# Fitting an antibody to the helices and strands of an RNA-binding protein

The target was an RNA-binding protein from Candidatus Woesebacteria, or possibly one domain of it: MKKLLEFLVKGILGSDNFKIAEESENGQGHFIISVPKEMVGLIIGKEGKTIKTIRNLLRVKATLEKVGVSVSVQEES

The starting binder was an antibody Fv: VH: EVQLVESGGGLVKPGGSLKLSCAASGFTFSRYPMSWVRQSPEKRLEWVAEVNSNGSYTYYPDTLTGRFTISRDNAKNTLYLEMTSLRSEDTAMYYCASEVYTGEYWGQGTLVTVSA VL: DIVMTQSPSSLAVSVGEKVTMSCRSSQSLYLSSVNLNAVAWFQQKPGQSPKMLIYWASYRSSGVPDRFTGSGSGTDFTLTISSVQAEDLAVYYCKQFVGPDTFGGGTKLEIK

Computed backbone of the complex, before any changes:
Amino acid sequence: MKKLLEFLVKGILGSDNFKIAEESENGQGHFIISVPKEMVGLIIGKEGKTIKTIRNLLRVKATLEKVGVSVSVQEES
Amino acid sequence: EVQLVESGGGLVKPGGSLKLSCAASGFTFSRYPMSWVRQSPEKRLEWVAEVNSNGSYTYYPDTLTGRFTISRDNAKNTLYLEMTSLRSEDTAMYYCASEVYTGEYWGQGTLVTVSA
Amino acid sequence: DIVMTQSPSSLAVSVGEKVTMSCRSSQSLYLSSVNLNAVAWFQQKPGQSPKMLIYWASYRSSGVPDRFTGSGSGTDFTLTISSVQAEDLAVYYCKQFVGPDTFGGGTKLEIK
Repeated sequence: MKKLLEFLVKGILGSDNFKIAEESENGQGHFIISVPKEMVGLIIGKEGKTIKTIRNLLRVKATLEKVGVSVSVQEES
Repeated sequence: EVQLVESGGGLVKPGGSLKLSCAASGFTFSRYPMSWVRQSPEKRLEWVAEVNSNGSYTYYPDTLTGRFTISRDNAKNTLYLEMTSLRSEDTAMYYCASEVYTGEYWGQGTLVTVSA
Repeated sequence: DIVMTQSPSSLAVSVGEKVTMSCRSSQSLYLSSVNLNAVAWFQQKPGQSPKMLIYWASYRSSGVPDRFTGSGSGTDFTLTISSVQAEDLAVYYCKQFVGPDTFGGGTKLEIK
């Protein structure tokens, strides 16, 4: 999951200037994408379409494997 | 058990404002995006707003941009919808919803009636 | 926006009968990146909120009886109830999630 997400985000940003943290609680995964403020719009996309596409891809794997997964985006401080 | 409970609906005159609330429990609220969906008296369903998990980004259909504001308070496990410049066509049952785990869960709804 | 069209608008059947209802989209809902169709089906019983039955066109949500089957691809999707039960009285909606979510107009199932 984390490696797939790193691959997707690198492709969208065209750089390695991001961080992905993984949290796990009760067997449910949560990924936090930290990007520079100027790059948040690239991850979100028009009307949230890019972040929705990322969530949908993760949800396919979660649906097939019957596990919980979530993702959020934040500004790098 | 995932539970979503809406409140704040009521009767309001055209041009008025109303703020809806949705209390969430049974899941880690701060990890999931939240949405508002409305159902007209004709039973048609329409997505009206979404907010990401930490509240930093909001999304709206083009037809509703500028009149509705979605927000969340993760410390209180509460989702909000602020509606302004209300019109009769905004009369609907308003549901909050979230994709939690592999499911999509909806609250019971709160009724908003816009009438002179 | 992607227009979702459901048919029929209503139907009435007896318990034990097979029911088929249709959902058609104005654009393909197939996502080649995952080889799945971005369609969900919802059930709304009288006085209740919608509940998800089917996700990704054919995957049943937890607790959904086997009599509910989703099928189809591209622009044409079907929800089938193999042997209708009294508790299946509801309005059924399809939703696409390729772009911003849009819903079909619903199919009302009545039990004779």

Numbering is sequential along each chain. H: and L: mark the antibody's heavy and light chains, and unprefixed residues belong to the target. Structures and outcomes alike were computed rather than measured, with each effect drawn from a comparison of predicted interfaces.

The site spanned a strand surface, including E23, E25, Q28, H30 and S70 to V73, and a helical face. The helices offered hydrophobic patches at V40/I44 and L57/V60 alongside the basic K52, R55 and R59. The heavy chain reached both surfaces, while the light chain lay along the helices.

## The strands and the adjoining helical face

Step 1 combined H:R31Y, H:S53P, L:G99S and L:P100R. H:R31 had formed salt bridges with E23 and E25 and rested on H30, and H:S53 had grazed V71 and S72. L:G99 had made a backbone hydrogen bond to K52, and L:P100 had brushed E47 and K52.

The variant's affinity was estimated to be far higher than the start's, and all four substitutions were carried forward. H:Y31 lay against E25, Q28 and H30, with a backbone hydrogen bond to S70. H:P53 pressed on S72, H:T28 gained a hydrogen bond to Q28, and the light-chain contacts changed little. A close fit to the strands may have been worth more than exposed salt bridges, though no substitution was tested alone.

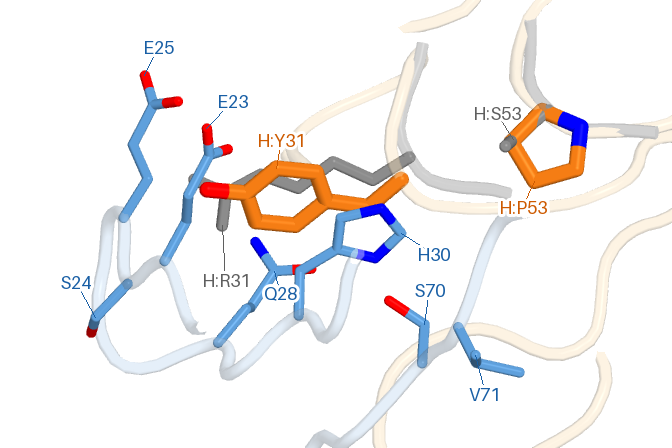
H:R31Y and H:S53P near E23, E25, Q28, H30 and S70, with old side chains gray, new ones orange and target residues blue. The close-ups each come from a single predicted structure, whose polar contacts are dashed; the text goes by what most predictions agree on, which may be fewer bonds.

Step 2 made H:Y101G, removing a ring that had only skimmed A62, V67 and G68. This left predicted affinity about unchanged, and it was not kept. The glycine lay loosely near Q28, R59 and G68, while H:T28 and H:Y31 lost their hold on Q28 and H:Y31 its bond to S70. The ring apparently contributed little here.

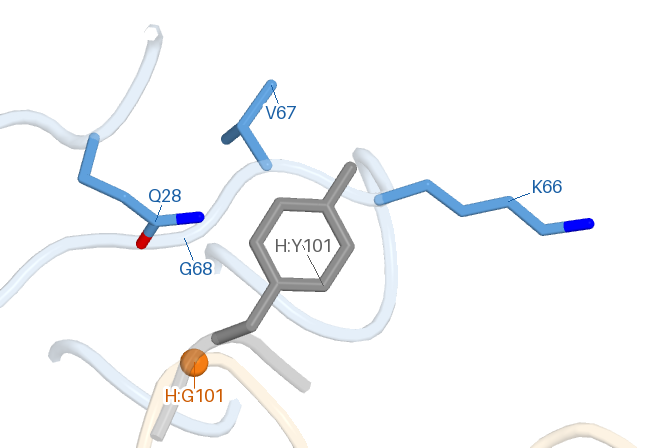
H:Y101G beside Q28, K66, V67 and G68.

Step 3 tried H:F27V, H:T28G, L:L31D and L:F97V. H:F27 had grazed Q28, to which H:T28 hydrogen-bonded. L:L31 had brushed N56, and L:F97 had sat lightly against K52, N56 and R59. The prediction was strongly unfavorable, and the set was dropped. No reliable complex emerged, so new contacts could not be read. Shrinking these side chains may have left the loops poorly supported.

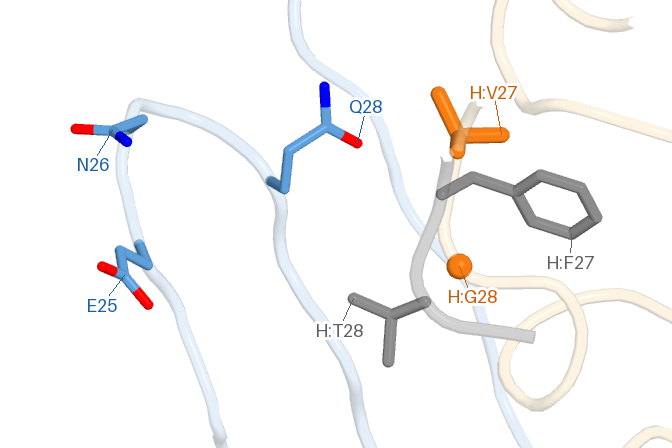
H:T28G and H:F27V near E25, N26 and Q28.

Step 4 brought H:T102L, L:Y55P, L:F97I and L:R100N. H:T102 had rested on A62 and K66, and L:Y55 on T63. L:F97 had only light contacts, as did L:R100 with E47.

Predicted affinity went down, and none was kept. H:L102 also reached V67, L:I97 made a backbone hydrogen bond to N56, and L:N100 bonded to K52. However, L:P55 nearly let go of T63, and K52 lost its hydrogen bond with L:S99 and its salt bridge with L:D101. Those losses plausibly outweighed the gains.

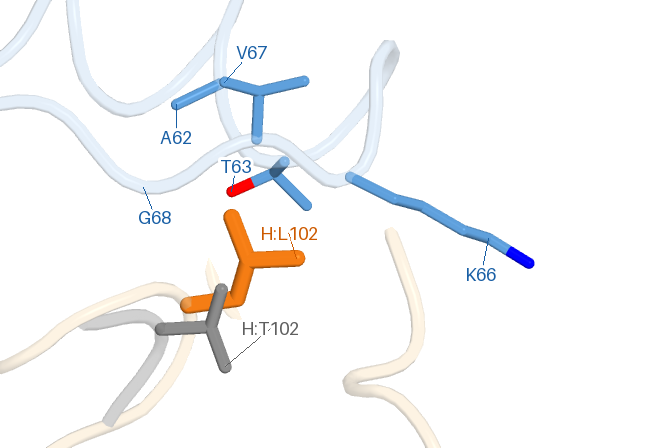
H:T102L beside A62, T63, K66 and V67.

Step 5 tested L:F97Y alone, adding a hydroxyl to the ring near K52, N56 and R59. In predicted binding, the advantage went to the best design so far, which stayed in place. The tyrosine did settle against N56, so the contacts did not explain the decline. Its hydroxyl may have been hard to accommodate.

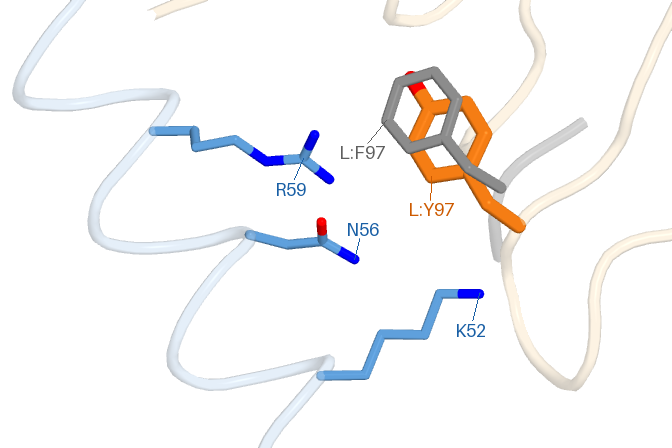
L:F97Y beside K52, N56 and R59.

## Aromatic and charged contacts on both surfaces

Step 6 combined H:Y31H, H:Y32H, H:E50D and H:E99M. H:Y31 had covered E25, Q28 and H30, while H:Y32 had hydrogen-bonded to Q28 and leaned on S70. H:E50 had grazed R55, and H:E99 had formed a salt bridge with R59.

Affinity was estimated to be far below that of the best design so far, and the variant was discarded without a trustworthy binding arrangement. Histidine offers less surface than tyrosine, and methionine cannot balance arginine's charge, so either change could have mattered.

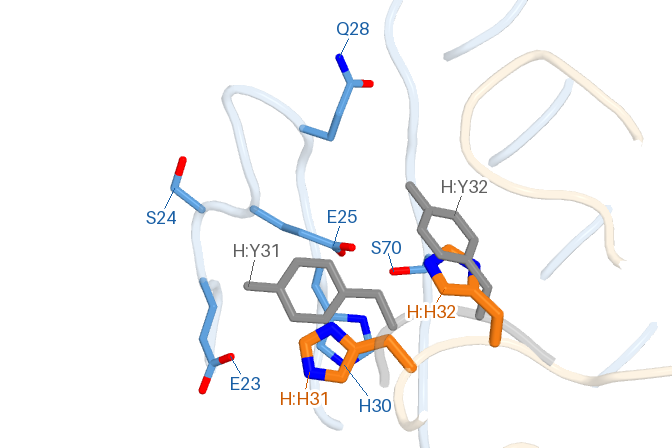
H:Y31H and H:Y32H near E25, Q28, H30 and S70.

Step 7 made H:Y31R, H:Y59R, L:L36V and L:W56V. Besides H:Y31 on the strands, this involved H:Y59 against I44, E47 and G48, L:L36 on V60, and L:W56 across N56, V60 and T63. The set sharply lowered predicted affinity and was not kept. The antibody could not be placed with confidence, perhaps because three broad rings had gone at once.

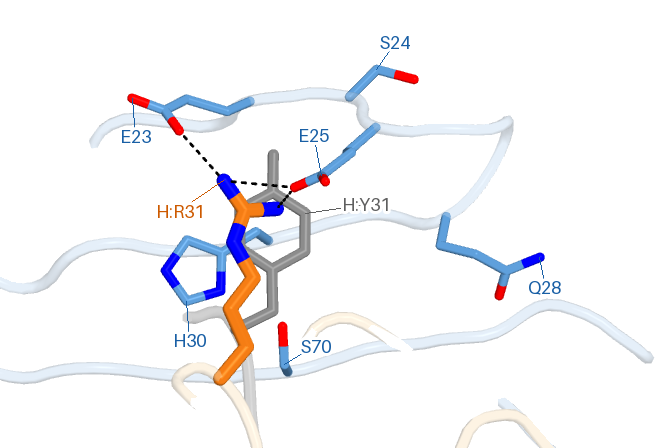
H:Y31R beside E23, E25, Q28, H30 and S70.

Step 8 tried H:Y57K, H:T102D, L:W56Y and L:F97D. H:Y57 had covered V40 and I44, and H:T102 had touched A62 and K66. L:W56 and L:F97 had faced the stretch from K52 to T63. The computed effect was very unfavorable, and the set was abandoned. The complex was too uncertain to interpret, but putting charges in place of aromatic rings was a likely cost, since burying a charge strips away its water.

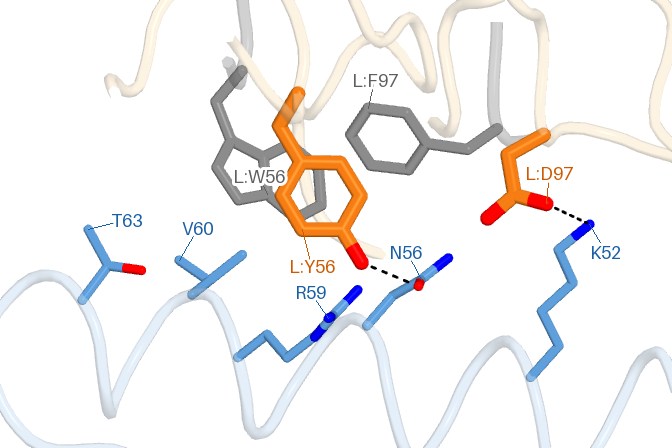
L:W56Y and L:F97D near K52, N56, R59, V60 and T63.

## The light chain along the helices, and CDR-H1

Step 9 made L:L36Y, where leucine had rested on V60. Predicted affinity stayed about the same, and leucine was retained. Tyrosine also lay on V60. L:W56 reached R59 and the L:F97 backbone bonded to N56, while H:Y32 lost its packing against Q28. The position seemed to have room for a ring without rewarding one.

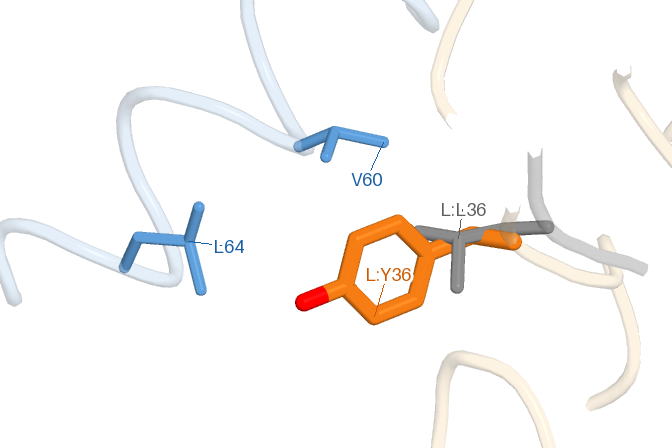
L:L36Y beside V60 and L64.

Step 10 made L:V98P, at a valine that had only brushed K52. The predicted comparison favored the best design so far by a wide margin, so valine stayed. Proline grazed T53 and N56, and the L:F97 backbone bonded to N56, neither of which explained the drop. Proline restricts the backbone and removes its amide hydrogen, which may have strained CDR-L3.

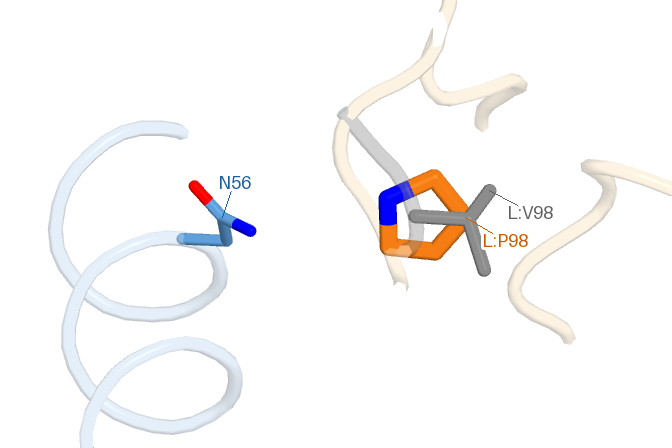
L:V98P near N56.

Step 11 combined H:F27L, H:T28I, L:Y55K and L:V98I. H:F27 and H:T28 had met Q28, the latter by a hydrogen bond. L:Y55 had rested on T63, and L:V98 had grazed K52.

The variant's affinity was estimated to be much lower, and it was set aside. H:I28 lay on E25, displacing H:Y31 there, while H:L27 and L:I98 made no lasting contact. L:K55 sat close to R59, and repulsion between these positive charges probably contributed.

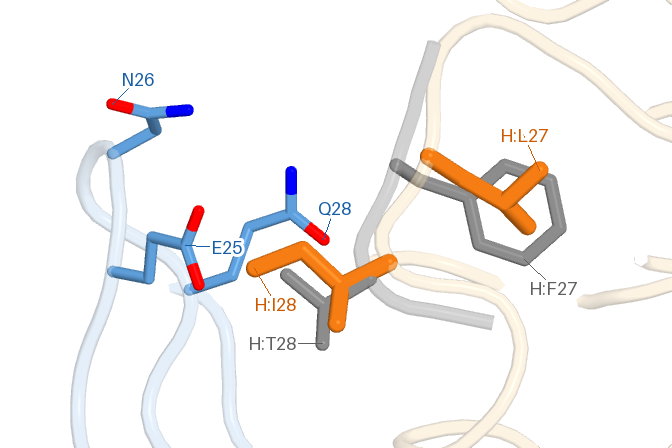
H:T28I and H:F27L near E25, N26 and Q28.

## The heavy-chain loops and their neighbors

Step 12 tried H:T28Y, H:Y32H, H:Y57T and H:Y101Q. H:T28 and H:Y32 had both hydrogen-bonded to Q28, H:Y57 had covered V40 and I44, and H:Y101 had skimmed A62, V67 and G68. Together they cut predicted affinity steeply and were dropped. No dependable structure resulted. Disturbing Q28's partners or uncovering the hydrophobic patch could each have been responsible.

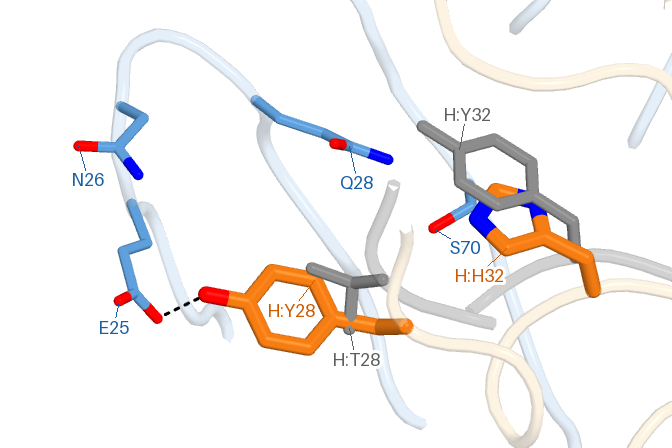
H:Y32H and H:T28Y near E25, Q28 and S70.

Step 13 made H:N52D, at a residue with no persistent target contact. The prediction was favorable, and this became the best design so far. The aspartate did not engage the target either, but nearby H:N54 regained a hydrogen bond to the V73 backbone that the starting design had made. Aspartate often steadies turns by accepting hydrogen bonds from neighboring amides, so it may have helped position CDR-H2.

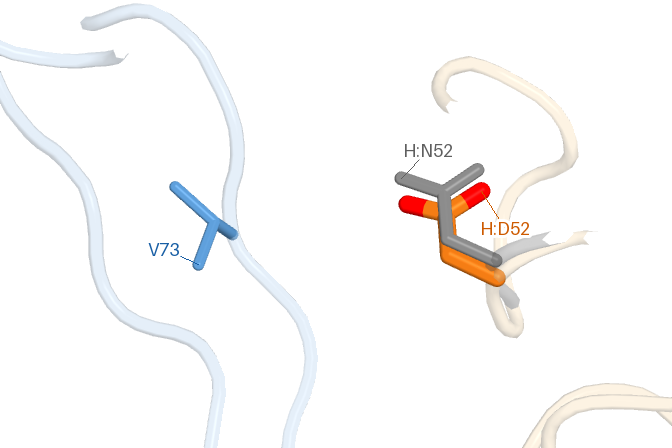
H:N52D in the vicinity of V73.

Step 14 combined H:Y32L, H:P53I, H:N54D and H:Y59A. These residues had contacted, respectively, Q28 and S70, S72, the V73 backbone, and E47 and G48. Predicted affinity fell a long way, and nothing was carried forward. The binding arrangement was unresolved, leaving the cause open. Two rings were gone, and aspartate, unlike asparagine, cannot normally donate a side-chain hydrogen bond.

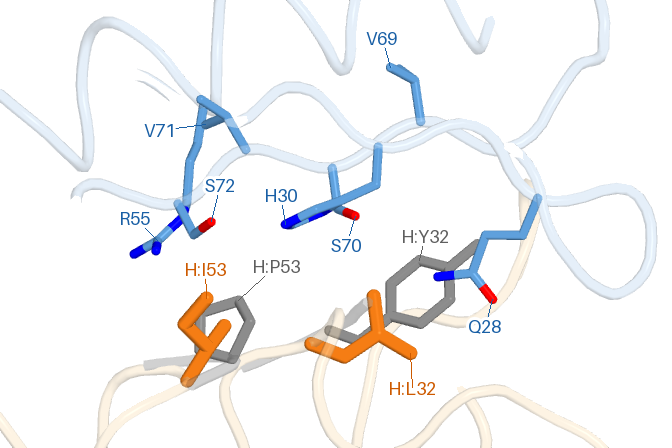
H:P53I and H:Y32L near Q28, H30, S70 and S72.

Step 15 made H:Y101E. In the best design so far, this tyrosine now lay against Q28 and hydrogen-bonded to it. The advantage in predicted binding went to tyrosine, which stayed. Glutamate rested on G68 instead, and H:T28 picked up E25. Because glycine had been tolerated earlier, an unpaired charge seemed a likelier cause than the missing ring.

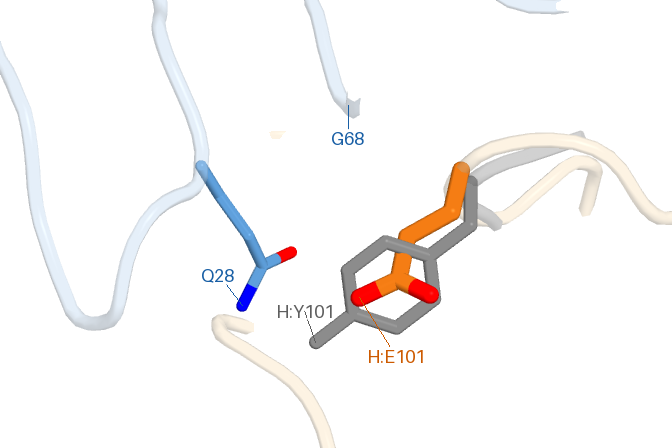
H:Y101E beside Q28 and G68.

Step 16 brought H:Y31W, H:P53D, H:N54Q and L:L36I. H:Y31 had covered E25, Q28 and H30, with backbone hydrogen bonds to H30 and S70. H:P53 had touched S72, H:N54 had bonded to V73, and L:L36 had rested on V60.

Affinity was estimated to be far lower, and the set was rejected. H:W31 spread onto S24 but lacked the backbone bonds, H:Q54 lost V73, and H:T28 switched from Q28 to E25. H:D53 and L:I36 kept the old partners. Extra surface apparently did not replace well-placed hydrogen bonds.

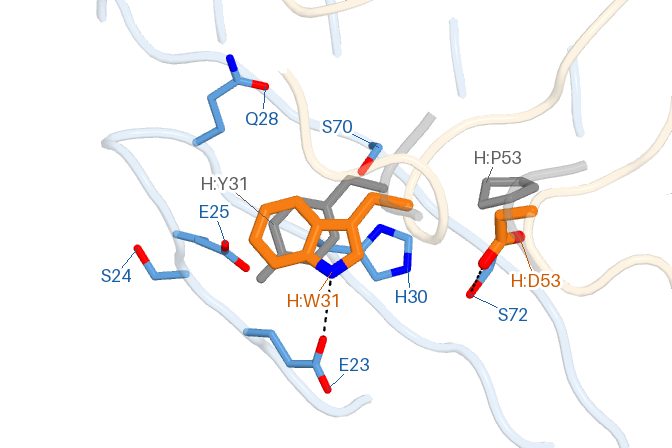
H:Y31W and H:P53D near S24, E25, Q28, H30 and S72.

Step 17 tried H:T28R, H:N54Y, H:Y57N and L:D101A. H:T28 and H:N54 had hydrogen-bonded to Q28 and V73, H:Y57 had covered V40 and I44, and L:D101 had paired with K52.

These changes greatly reduced predicted affinity and were not kept. H:R28 formed a salt bridge with E25, but H:Y31 slipped off E25, Q28 and S70. H:Y54 merely leaned on V73, H:N57 hardly reached I44, and L:A101 lost K52. The new salt bridge probably could not offset such widespread losses.

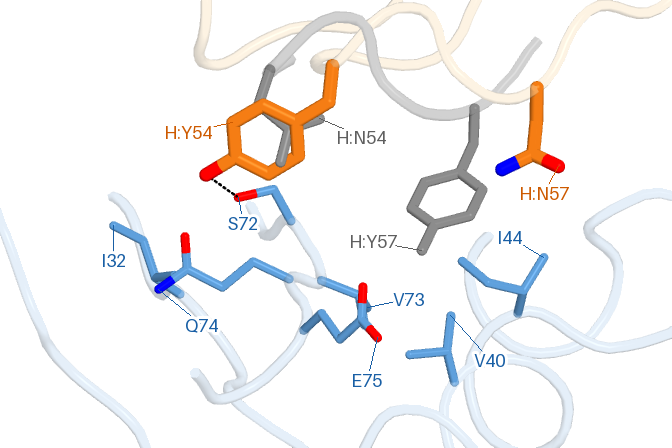
H:N54Y and H:Y57N near V40, I44 and V73.

Step 18 combined H:V100I, H:Y101G, H:E104D and L:A38F. Only H:Y101 had held a steady target contact, with Q28. The computed effect was favorable, and all four were carried forward.

L:F38 reached N56 and V60, while H:G101 only grazed R59, and H:I100 and H:D104 stayed clear of the target. H:Y59 regained I44, the L:F97 backbone bonded to N56, and L:S99 traded K52 for K49, although L:W56 lost N56. Phenylalanine may have filled a gap over the helix, but its contribution was not isolated.

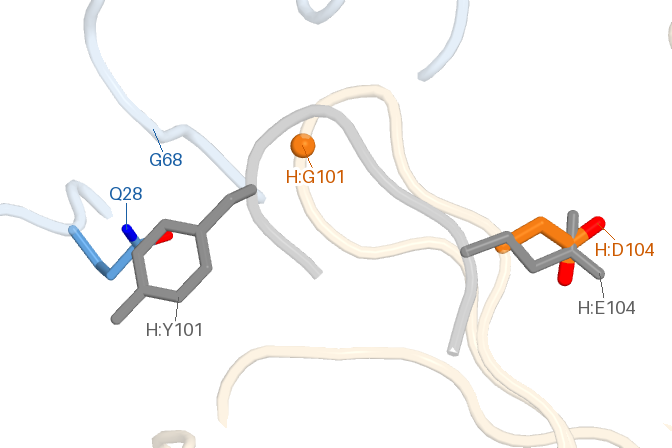
H:Y101G and H:E104D near Q28 and G68.

## The whole interface

The design from step 18 was the best overall, with a confidently modelled interface and much stronger predicted binding than the start: VH: EVQLVESGGGLVKPGGSLKLSCAASGFTFSYYPMSWVRQSPEKRLEWVAEVDPNGSYTYYPDTLTGRFTISRDNAKNTLYLEMTSLRSEDTAMYYCASEIGTGDYWGQGTLVTVSA VL: DIVMTQSPSSLAVSVGEKVTMSCRSSQSLYLSSVNLNFVAWFQQKPGQSPKMLIYWASYRSSGVPDRFTGSGSGTDFTLTISSVQAEDLAVYYCKQFVSRDTFGGGTKLEIK

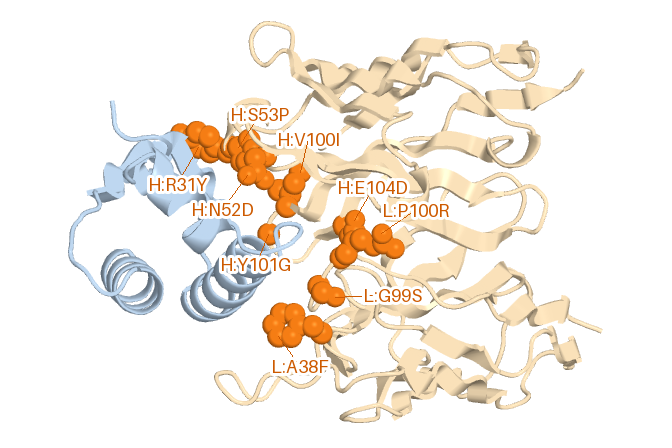
The final complex, with the target pale blue, the binder pale orange and side chains that differ from the start as orange spheres.

On the strands, the predictions favored tyrosines at H:31 and H:32 against E25, Q28, H30 and S70, with a compact H:P53 on S72. They favored H:N54 bonding to the V73 backbone, apparently supported by H:D52.

On the helices, they favored aromatic and aliphatic cover: H:Y57 and H:Y59 over the V40/I44 patch, and L:V34, L:L36, L:F38 and L:W56 around V60. The acids H:E99 and L:D101 paired with R59 and K52. Many of these preferences rested on grouped substitutions, so their individual weights remained uncertain.

The clearest things to avoid, according to the predictions, were proline at L:98, tyrosine at L:97 and glutamate at H:101. More tentatively, they argued against placing a positive charge beside R59, stripping rings from the hydrophobic patches, or trading the hydrogen bonds along the strands for bulk.